Client: What surface does the nanobody cover on D-aminoacyl-tRNA deacylase from Psychrobacter arcticus?

Consultant: Mainly one face of a helix, plus part of a neighbouring helix and a nearby loop. All structures and shifts in binding here are computed, and none is measured.

Client: The target sequence is MRALIQRVKHASVSVDGHDVGAIEHGVLAYIGLGHDDNLQSAQRMVDKILTYRIFENDDDPAKYGKLDKNVQQVDGGLLLVSQFTLMAKTDKGRRPDFGGAMAPDAAQDLFAQLIAYAKTQHVDVATGQFGADMQVLSVNDGPLNFLLEVP

The starting nanobody is QVQLQESGGGLVQAGGSLRLSCAASGQTFNNVAMGWFRQAPGKEREFVALIFFSGDNTYYADSVQGRFTISRDNAETTVYLQMNSLKPEDTAVYYCAAFKLEGPRSVNIDIYWGQGTQVTVSS

Computed backbone of the complex, before any changes:
Amino acid sequence: MRALIQRVKHASVSVDGHDVGAIEHGVLAYIGLGHDDNLQSAQRMVDKILTYRIFENDDDPAKYGKLDKNVQQVDGGLLLVSQFTLMAKTDKGRRPDFGGAMAPDAAQDLFAQLIAYAKTQHVDVATGQFGADMQVLSVNDGPLNFLLEVP
Amino acid sequence: QVQLQESGGGLVQAGGSLRLSCAASGQTFNNVAMGWFRQAPGKEREFVALIFFSGDNTYYADSVQGRFTISRDNAETTVYLQMNSLKPEDTAVYYCAAFKLEGPRSVNIDIYWGQGTQVTVSS
Repeated sequence: MRALIQRVKHASVSVDGHDVGAIEHGVLAYIGLGHDDNLQSAQRMVDKILTYRIFENDDDPAKYGKLDKNVQQVDGGLLLVSQFTLMAKTDKGRRPDFGGAMAPDAAQDLFAQLIAYAKTQHVDVATGQFGADMQVLSVNDGPLNFLLEVP
Repeated sequence: QVQLQESGGGLVQAGGSLRLSCAASGQTFNNVAMGWFRQAPGKEREFVALIFFSGDNTYYADSVQGRFTISRDNAETTVYLQMNSLKPEDTAVYYCAAFKLEGPRSVNIDIYWGQGTQVTVSS
């Protein structure tokens, strides 16, 4: 399972001109599901995203200017967006090969379960609309972007 | 909408056991998971256990791992929490939760809460 995460000032997803999910200060996470991913992969990825230390700690003078806090410690939002294109095989040619991505129906079911698990662990969880033509607006805070992977 | 009714709370001595039940009624067909949360006096509500209906996958808070077991009936309308080796720290109001899809093409999850049942573990 792959995730592209971004620290954001705010982010939102719209479909057909209507907002379907939004956060303020927090993490925008694009999630790619591979063929062998399961609920254990989903748990590991959510736990990794929620505990990844990408926020500054202004409460500790010894930590000024350093990344020390996770999104839970700053009461930040988590915006989860399904992005199968993260599973693209890019090592050959100029055409994206999505053969590594989980089939759409299974991916929808697993992604819904990933969101349910995230909501057991964090209060401010928002999502996009799976399989929709989404427009994602974000203000990257940094910028800071990380590519995460779990088995 | 789904409605949740907890039962099985009460007073028990440390080291004892209790079994909570949660019956779901109304619109249950879009439930992807059900679980238990608890709230001790002066504390925030915390996660206890979750069961997904696909594949019967279960997850537990670290504080209850190995002592508590979540299970469900085959109709996906009732979940159980078997609580063994109870400690005074397990004293809380226990809430049942249903994790429900907002719609047929959504991955958005709405959480529905029961009214809670008191569990008190005495020394």

Consultant: Numbering is sequential along each chain, with no antibody scheme. Changes are always in the binder, and each design is built on and compared with the current lead, initially the starting nanobody.

Client: What about L101F and R105I in CDR3, where L101 grazes target A112 and R105 grazes Q108?

Consultant: The design is far less likely to bind, by the model, and has no reliable pose. Such faint original contacts explain little.

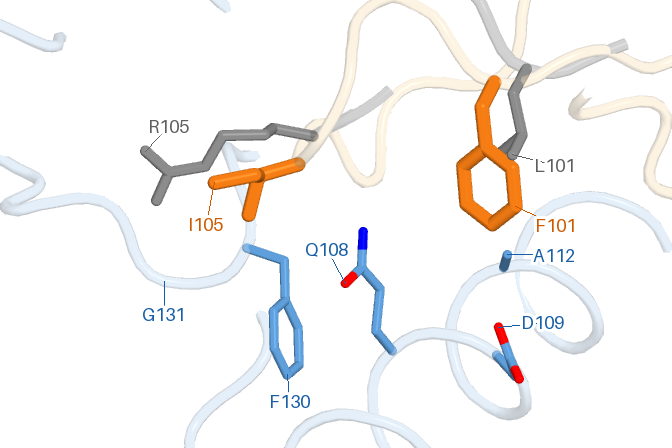
R105I and L101F near target Q108, A112 and F130, with old side chains gray, new ones orange and target residues blue. In every panel, a dashed line is a polar contact in that particular model; some don't hold up in repeat predictions, and the text doesn't count them.

Client: And D56G with I109T? D56 in CDR2 has no steady contact, while I109 in CDR3 packs against target I115, A116 and K119, its backbone hydrogen-bonding to K119.

Consultant: These are predicted to be beneficial and enter the current lead. T109 keeps the hydrogen bond but gives up the packing, and V107 loses target I115. Binder V32, L50 and F99 gain contacts with Q113, Y117 and K119 respectively. The interface may settle differently, though neither change can be credited alone.

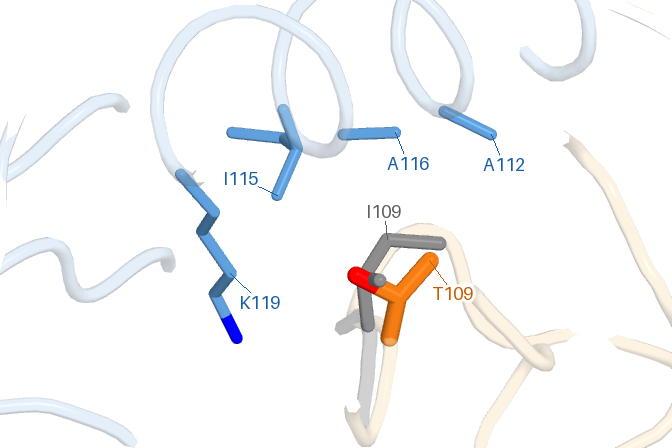
I109T beside target I115, A116 and K119.

Client: Take R105K, S106A, V107R and T109N. The backbones of 105 and 109 bond to target Q108 and K119, S106 brushes Q108, and V107 sits against Q108, F111, A112 and F130.

Consultant: Predicted binding is much weaker, with no dependable pose. Arginine plausibly suits valine's largely nonpolar patch poorly, but the other changes cloud the cause.

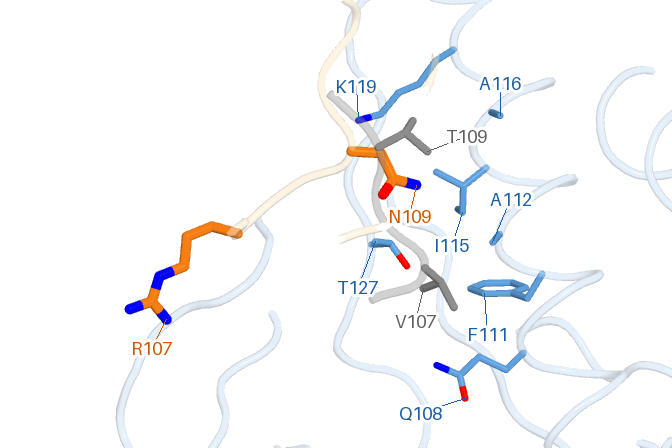
V107R and T109N laid onto the earlier pose, near target F111, A112 and K119.

Client: How do F52Y and N57A fare in CDR2? F52 lies against target L39, Q113, A116 and Y117, while N57 touches L39 and hydrogen-bonds to Q40.

Consultant: They are predicted to be deleterious. Y52 retains only L39 and Q113, alanine cannot bond to Q40, and binder Y59 loses its hydrogen bond to the L39 backbone. Either lost packing or lost polar contacts could be responsible.

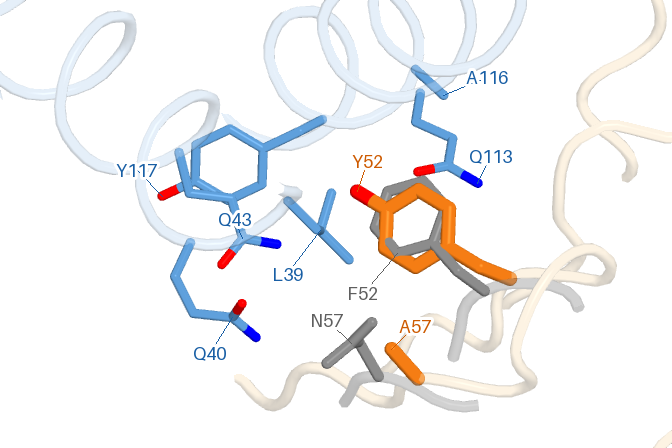
F52Y and N57A among target L39, Q40, A116 and Y117.

Client: Suppose N57G replaces that same Q40 partner, and L101Y the leucine skimming target A112.

Consultant: The model makes binding far less likely. Y101 now packs against A112, but G57 hardly reaches L39, and F52 loses target Y117. The Q40 bond is gone again, suggesting it matters.

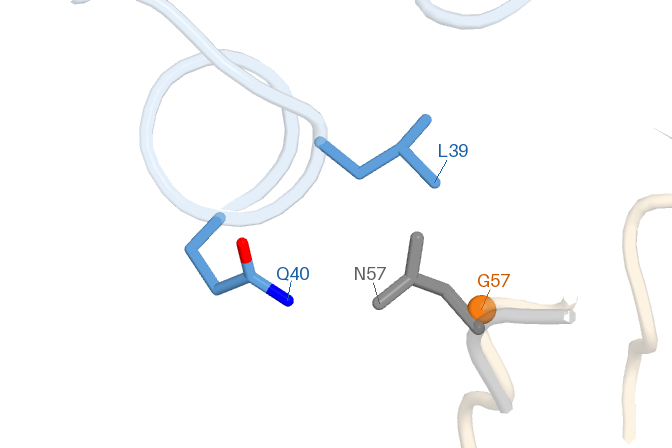
N57G beside target L39 and Q40.

Client: What of V32G and F99Y? V32 in CDR1 touches target Q113, and F99 in CDR3 covers A116, K119 and T120.

Consultant: The pair is predicted to be strongly deleterious, leaving the pose uncertain. Glycine removes a packing side chain, and tyrosine's hydroxyl may fit badly against the helix.

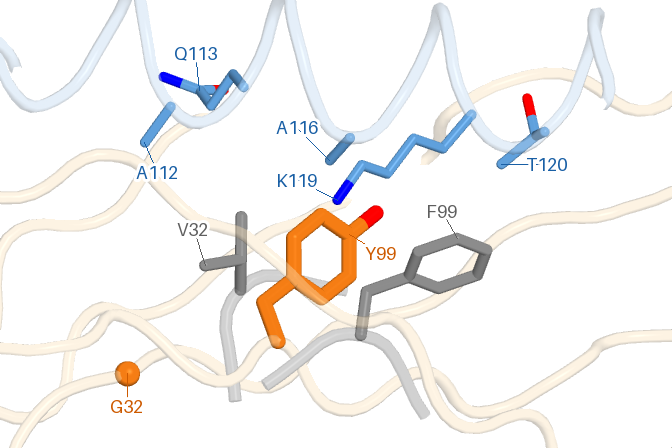
F99Y and V32G near target Q113, A116, K119 and T120.

Client: Consider L50P with F99V. L50 in CDR2 rests on target Y117 and T120, and F99 shares T120.

Consultant: This design is predicted to bind far more weakly, and its placement is unresolved. Proline lacks a backbone NH and may distort the strand supporting CDR2, though valine could contribute.

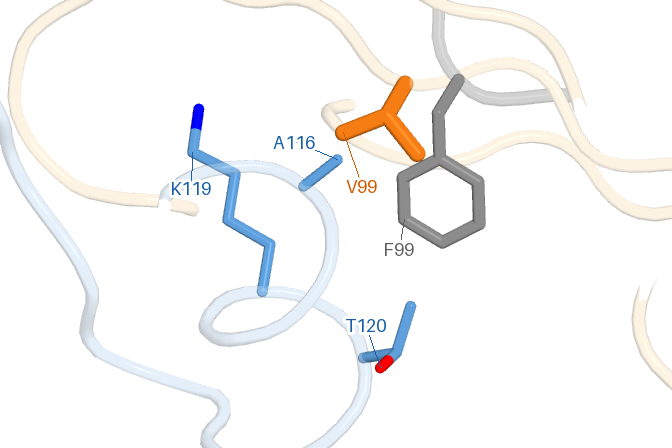
F99V facing target A116, K119 and T120.

Client: And F52I with V107Q, where F52 bridges the target's two helices and V107 meets its F111 and F130?

Consultant: Binding becomes much less likely, by the model, with no trustworthy pose. Losing a broad ring and putting an amide against phenylalanines could each be costly.

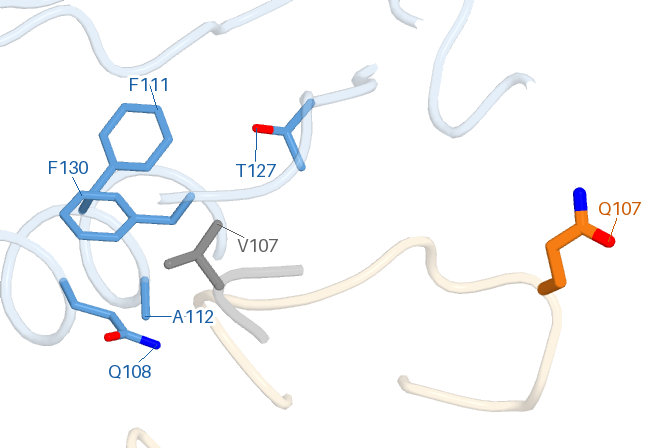
V107Q laid onto the earlier pose, near target Q108, F111, A112 and F130.

Client: What if F52I comes with Y59W? Y59 in CDR2 packs against target L39, Q43 and Y117 and bonds to the L39 backbone.

Consultant: The predicted effect is severely deleterious, and no convincing pose emerges. Tryptophan is bulkier and lacks the hydroxyl, but F52I recurs here and may suffice to explain it.

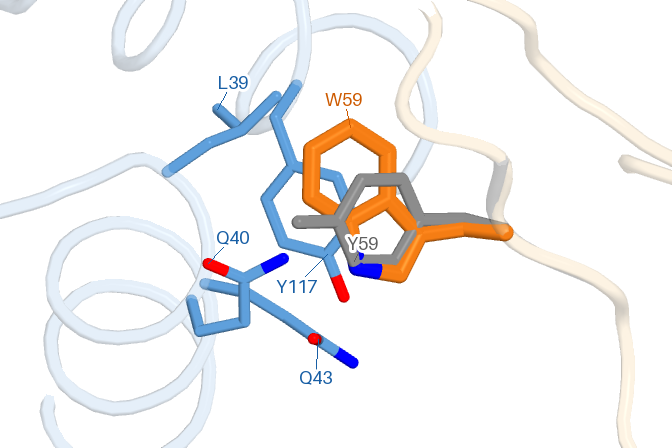
Y59W laid onto the earlier pose, beside target L39, Q43 and Y117.

Client: How about V32I and F99E, replacing the contact with target Q113 and the ring over A116, K119 and T120?

Consultant: They are predicted to be neutral, so the current lead stays. Both new residues touch A116, and framework F47 gains target Q121. A ring at 99 appears dispensable, at least alongside I32.

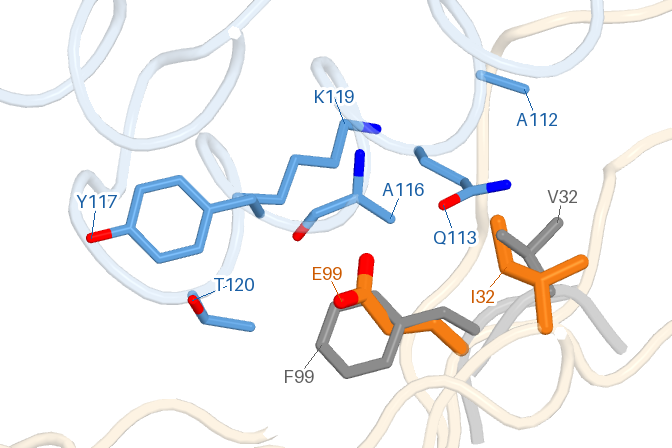
F99E and V32I near target Q113, A116, K119 and T120.

Client: Take N57D and R105G. N57 touches target L39 and bonds to Q40, while R105 bonds to Q108 through its backbone.

Consultant: This design is predicted to bind more tightly and becomes the current lead. All those contacts persist. Aspartate can still accept a hydrogen bond, and a backbone bond needs no side chain. Since the contacts are unchanged, they don't explain the gain.

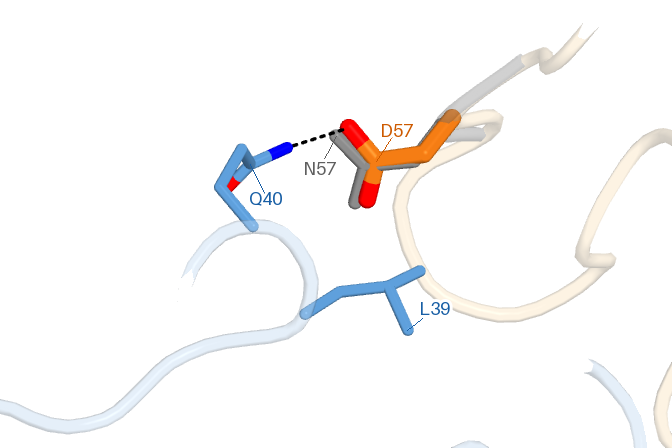
N57D beside target L39 and Q40.

Client: What about F52I, S54L, N108W and T109D? F52 now touches target L39, Q113 and Y117, and S54 grazes Q113. Binder N108 packs against target T127 and, like T109, bonds to K119.

Consultant: It is far less likely to bind, by the model, which finds no reliable arrangement. F52I is again suspect, although tryptophan also replaces a small polar partner of K119.

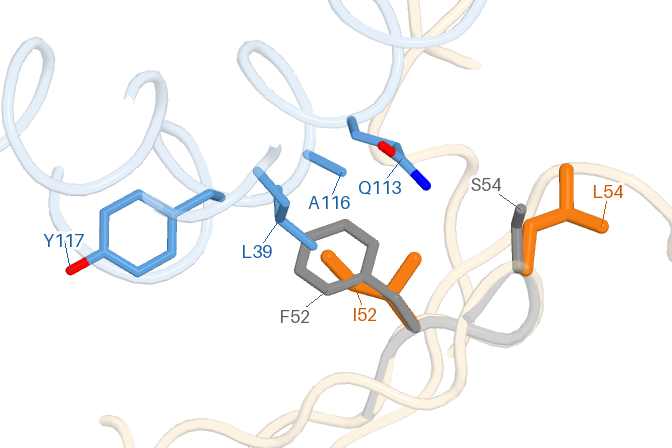
F52I and S54L laid onto the earlier pose, near target L39, Q113 and Y117.

Client: And S54I with F99L? S54 in CDR2 only brushes target Q113, and F99 still covers A116, K119 and T120.

Consultant: Much weaker binding is predicted, without a settled pose. A larger, nonpolar residue at 54 might disturb CDR2, but this pair alone can't separate the changes.

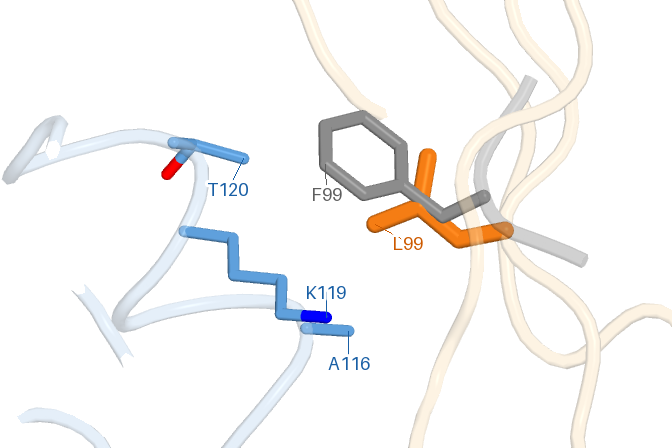
F99L facing target A116, K119 and T120.

Client: What happens with N30L and N31I in CDR1, where neither asparagine steadily touches the target?

Consultant: The predicted effect is neutral, and the current lead stands. Neither new side chain makes a lasting contact, which probably explains it, although V32 loses target Q113.

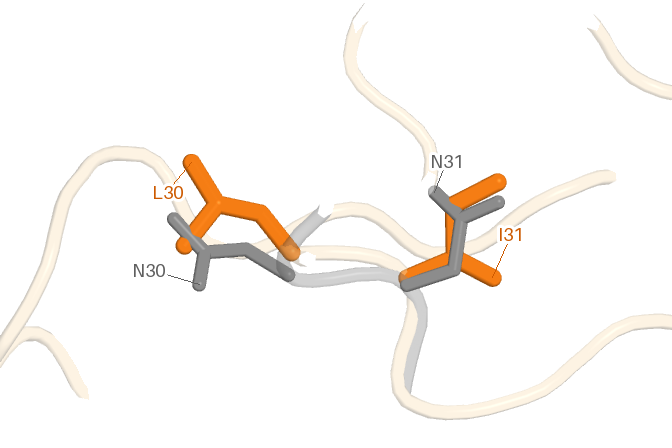
N30L and N31I, with no target residue close enough to draw.

Client: Consider V32R, D57N, S106T and T109W. V32 meets target Q113, D57 engages L39 and Q40, S106 skims Q108, and the T109 backbone bonds to K119.

Consultant: Together they are predicted to be highly deleterious, and the pose is doubtful. Asparagine at 57 was accommodated earlier, so crowding by R32 or W109 seems a likelier cause.

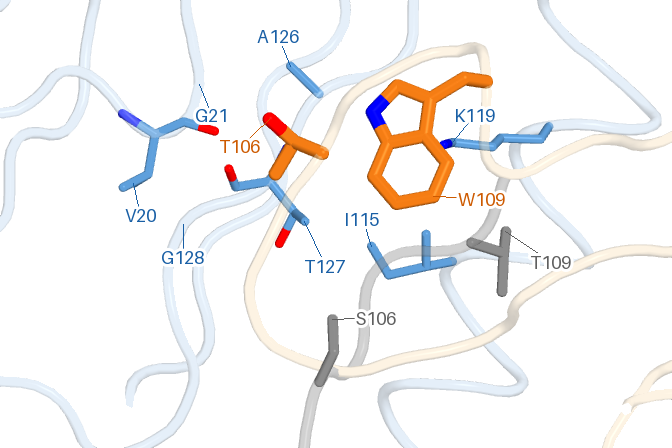
T109W and S106T laid onto the earlier pose, near target I115, K119 and T127.

Client: And N30L, N31I, F99L and T109V? The asparagines have no steady contacts, F99 covers target A116, K119 and T120, and T109 has its backbone bond to K119.

Consultant: This design is more likely to bind, by the model, and becomes the current lead. L99 holds A116 and T120, while V109 keeps the bond and adds packing against I115 and A116. Binder N108 loses target K119 and T127, and V32 loses Q113. The CDR1 pair was neutral alone, which points toward 99 and 109: valine offers a nonpolar surface at threonine's size. Leucine's acceptance here also casts suspicion on the earlier S54I.

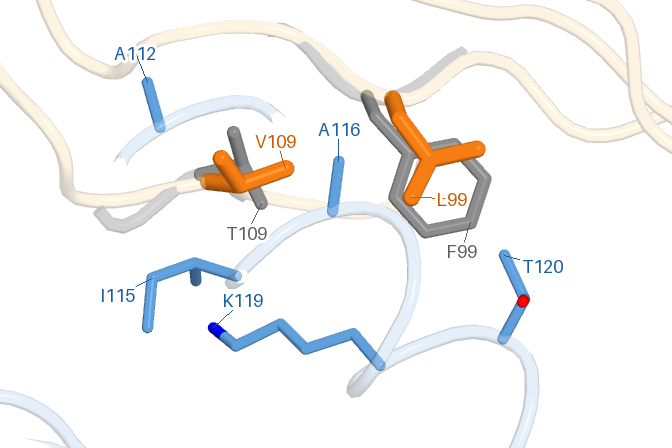
T109V and F99L against target I115, A116, K119 and T120.

Client: What of L50D and F52Y? L50 rests on target Y117 and T120, and F52 on L39, Q113, A116 and Y117.

Consultant: Predicted binding is far weaker, with no credible pose. Burying a charge at 50 is probably costly, and tyrosine at 52 has already accompanied lost packing.

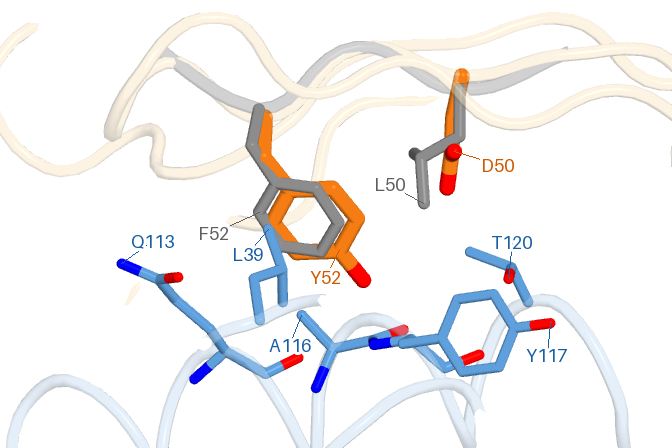
F52Y and L50D laid onto the earlier pose, near target L39, Y117 and T120.

Client: Which design is best overall?

Consultant: The one carrying N30L, N31I, D56G, N57D, F99L, R105G and I109V relative to the start. It is predicted to bind far more tightly than the starting nanobody, with a confidently modelled interface.

Its sequence is QVQLQESGGGLVQAGGSLRLSCAASGQTFLIVAMGWFRQAPGKEREFVALIFFSGGDTYYADSVQGRFTISRDNAETTVYLQMNSLKPEDTAVYYCAALKLEGPGSVNVDIYWGQGTQVTVSS

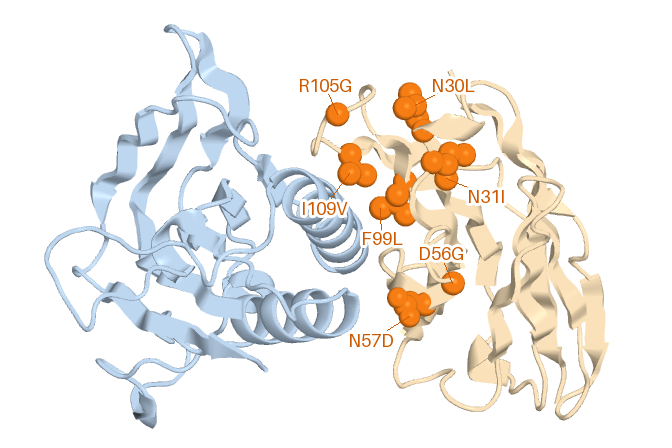
The final complex, with the target pale blue, the binder pale orange and side chains differing from the start as orange spheres.

Client: So what does this target want from a binder?

Consultant: The predictions favor nonpolar cover along its main helix. Binder F37, F47, L50 and L99 surround target T120, F52 spans L39, Q113, A116 and Y117, and Y59 adds packing on L39, Q43 and Y117. V107 fits against F111, A112 and F130, and I111 against K119. Position 109 seems to suit a compact, branched residue such as valine or threonine.

They also favor a hydrogen-bonding side chain at 57 for target Q40, and backbone bonds from 105 and 109 to Q108 and K119. Position 99 accepts more than a ring, while 30 and 31 matter little alone.

The predictions argue against replacing F52, putting proline or charge at 50, long polar residues at 107, or added bulk at 54 and 101. Those changes always came with others, so each warning is an inference.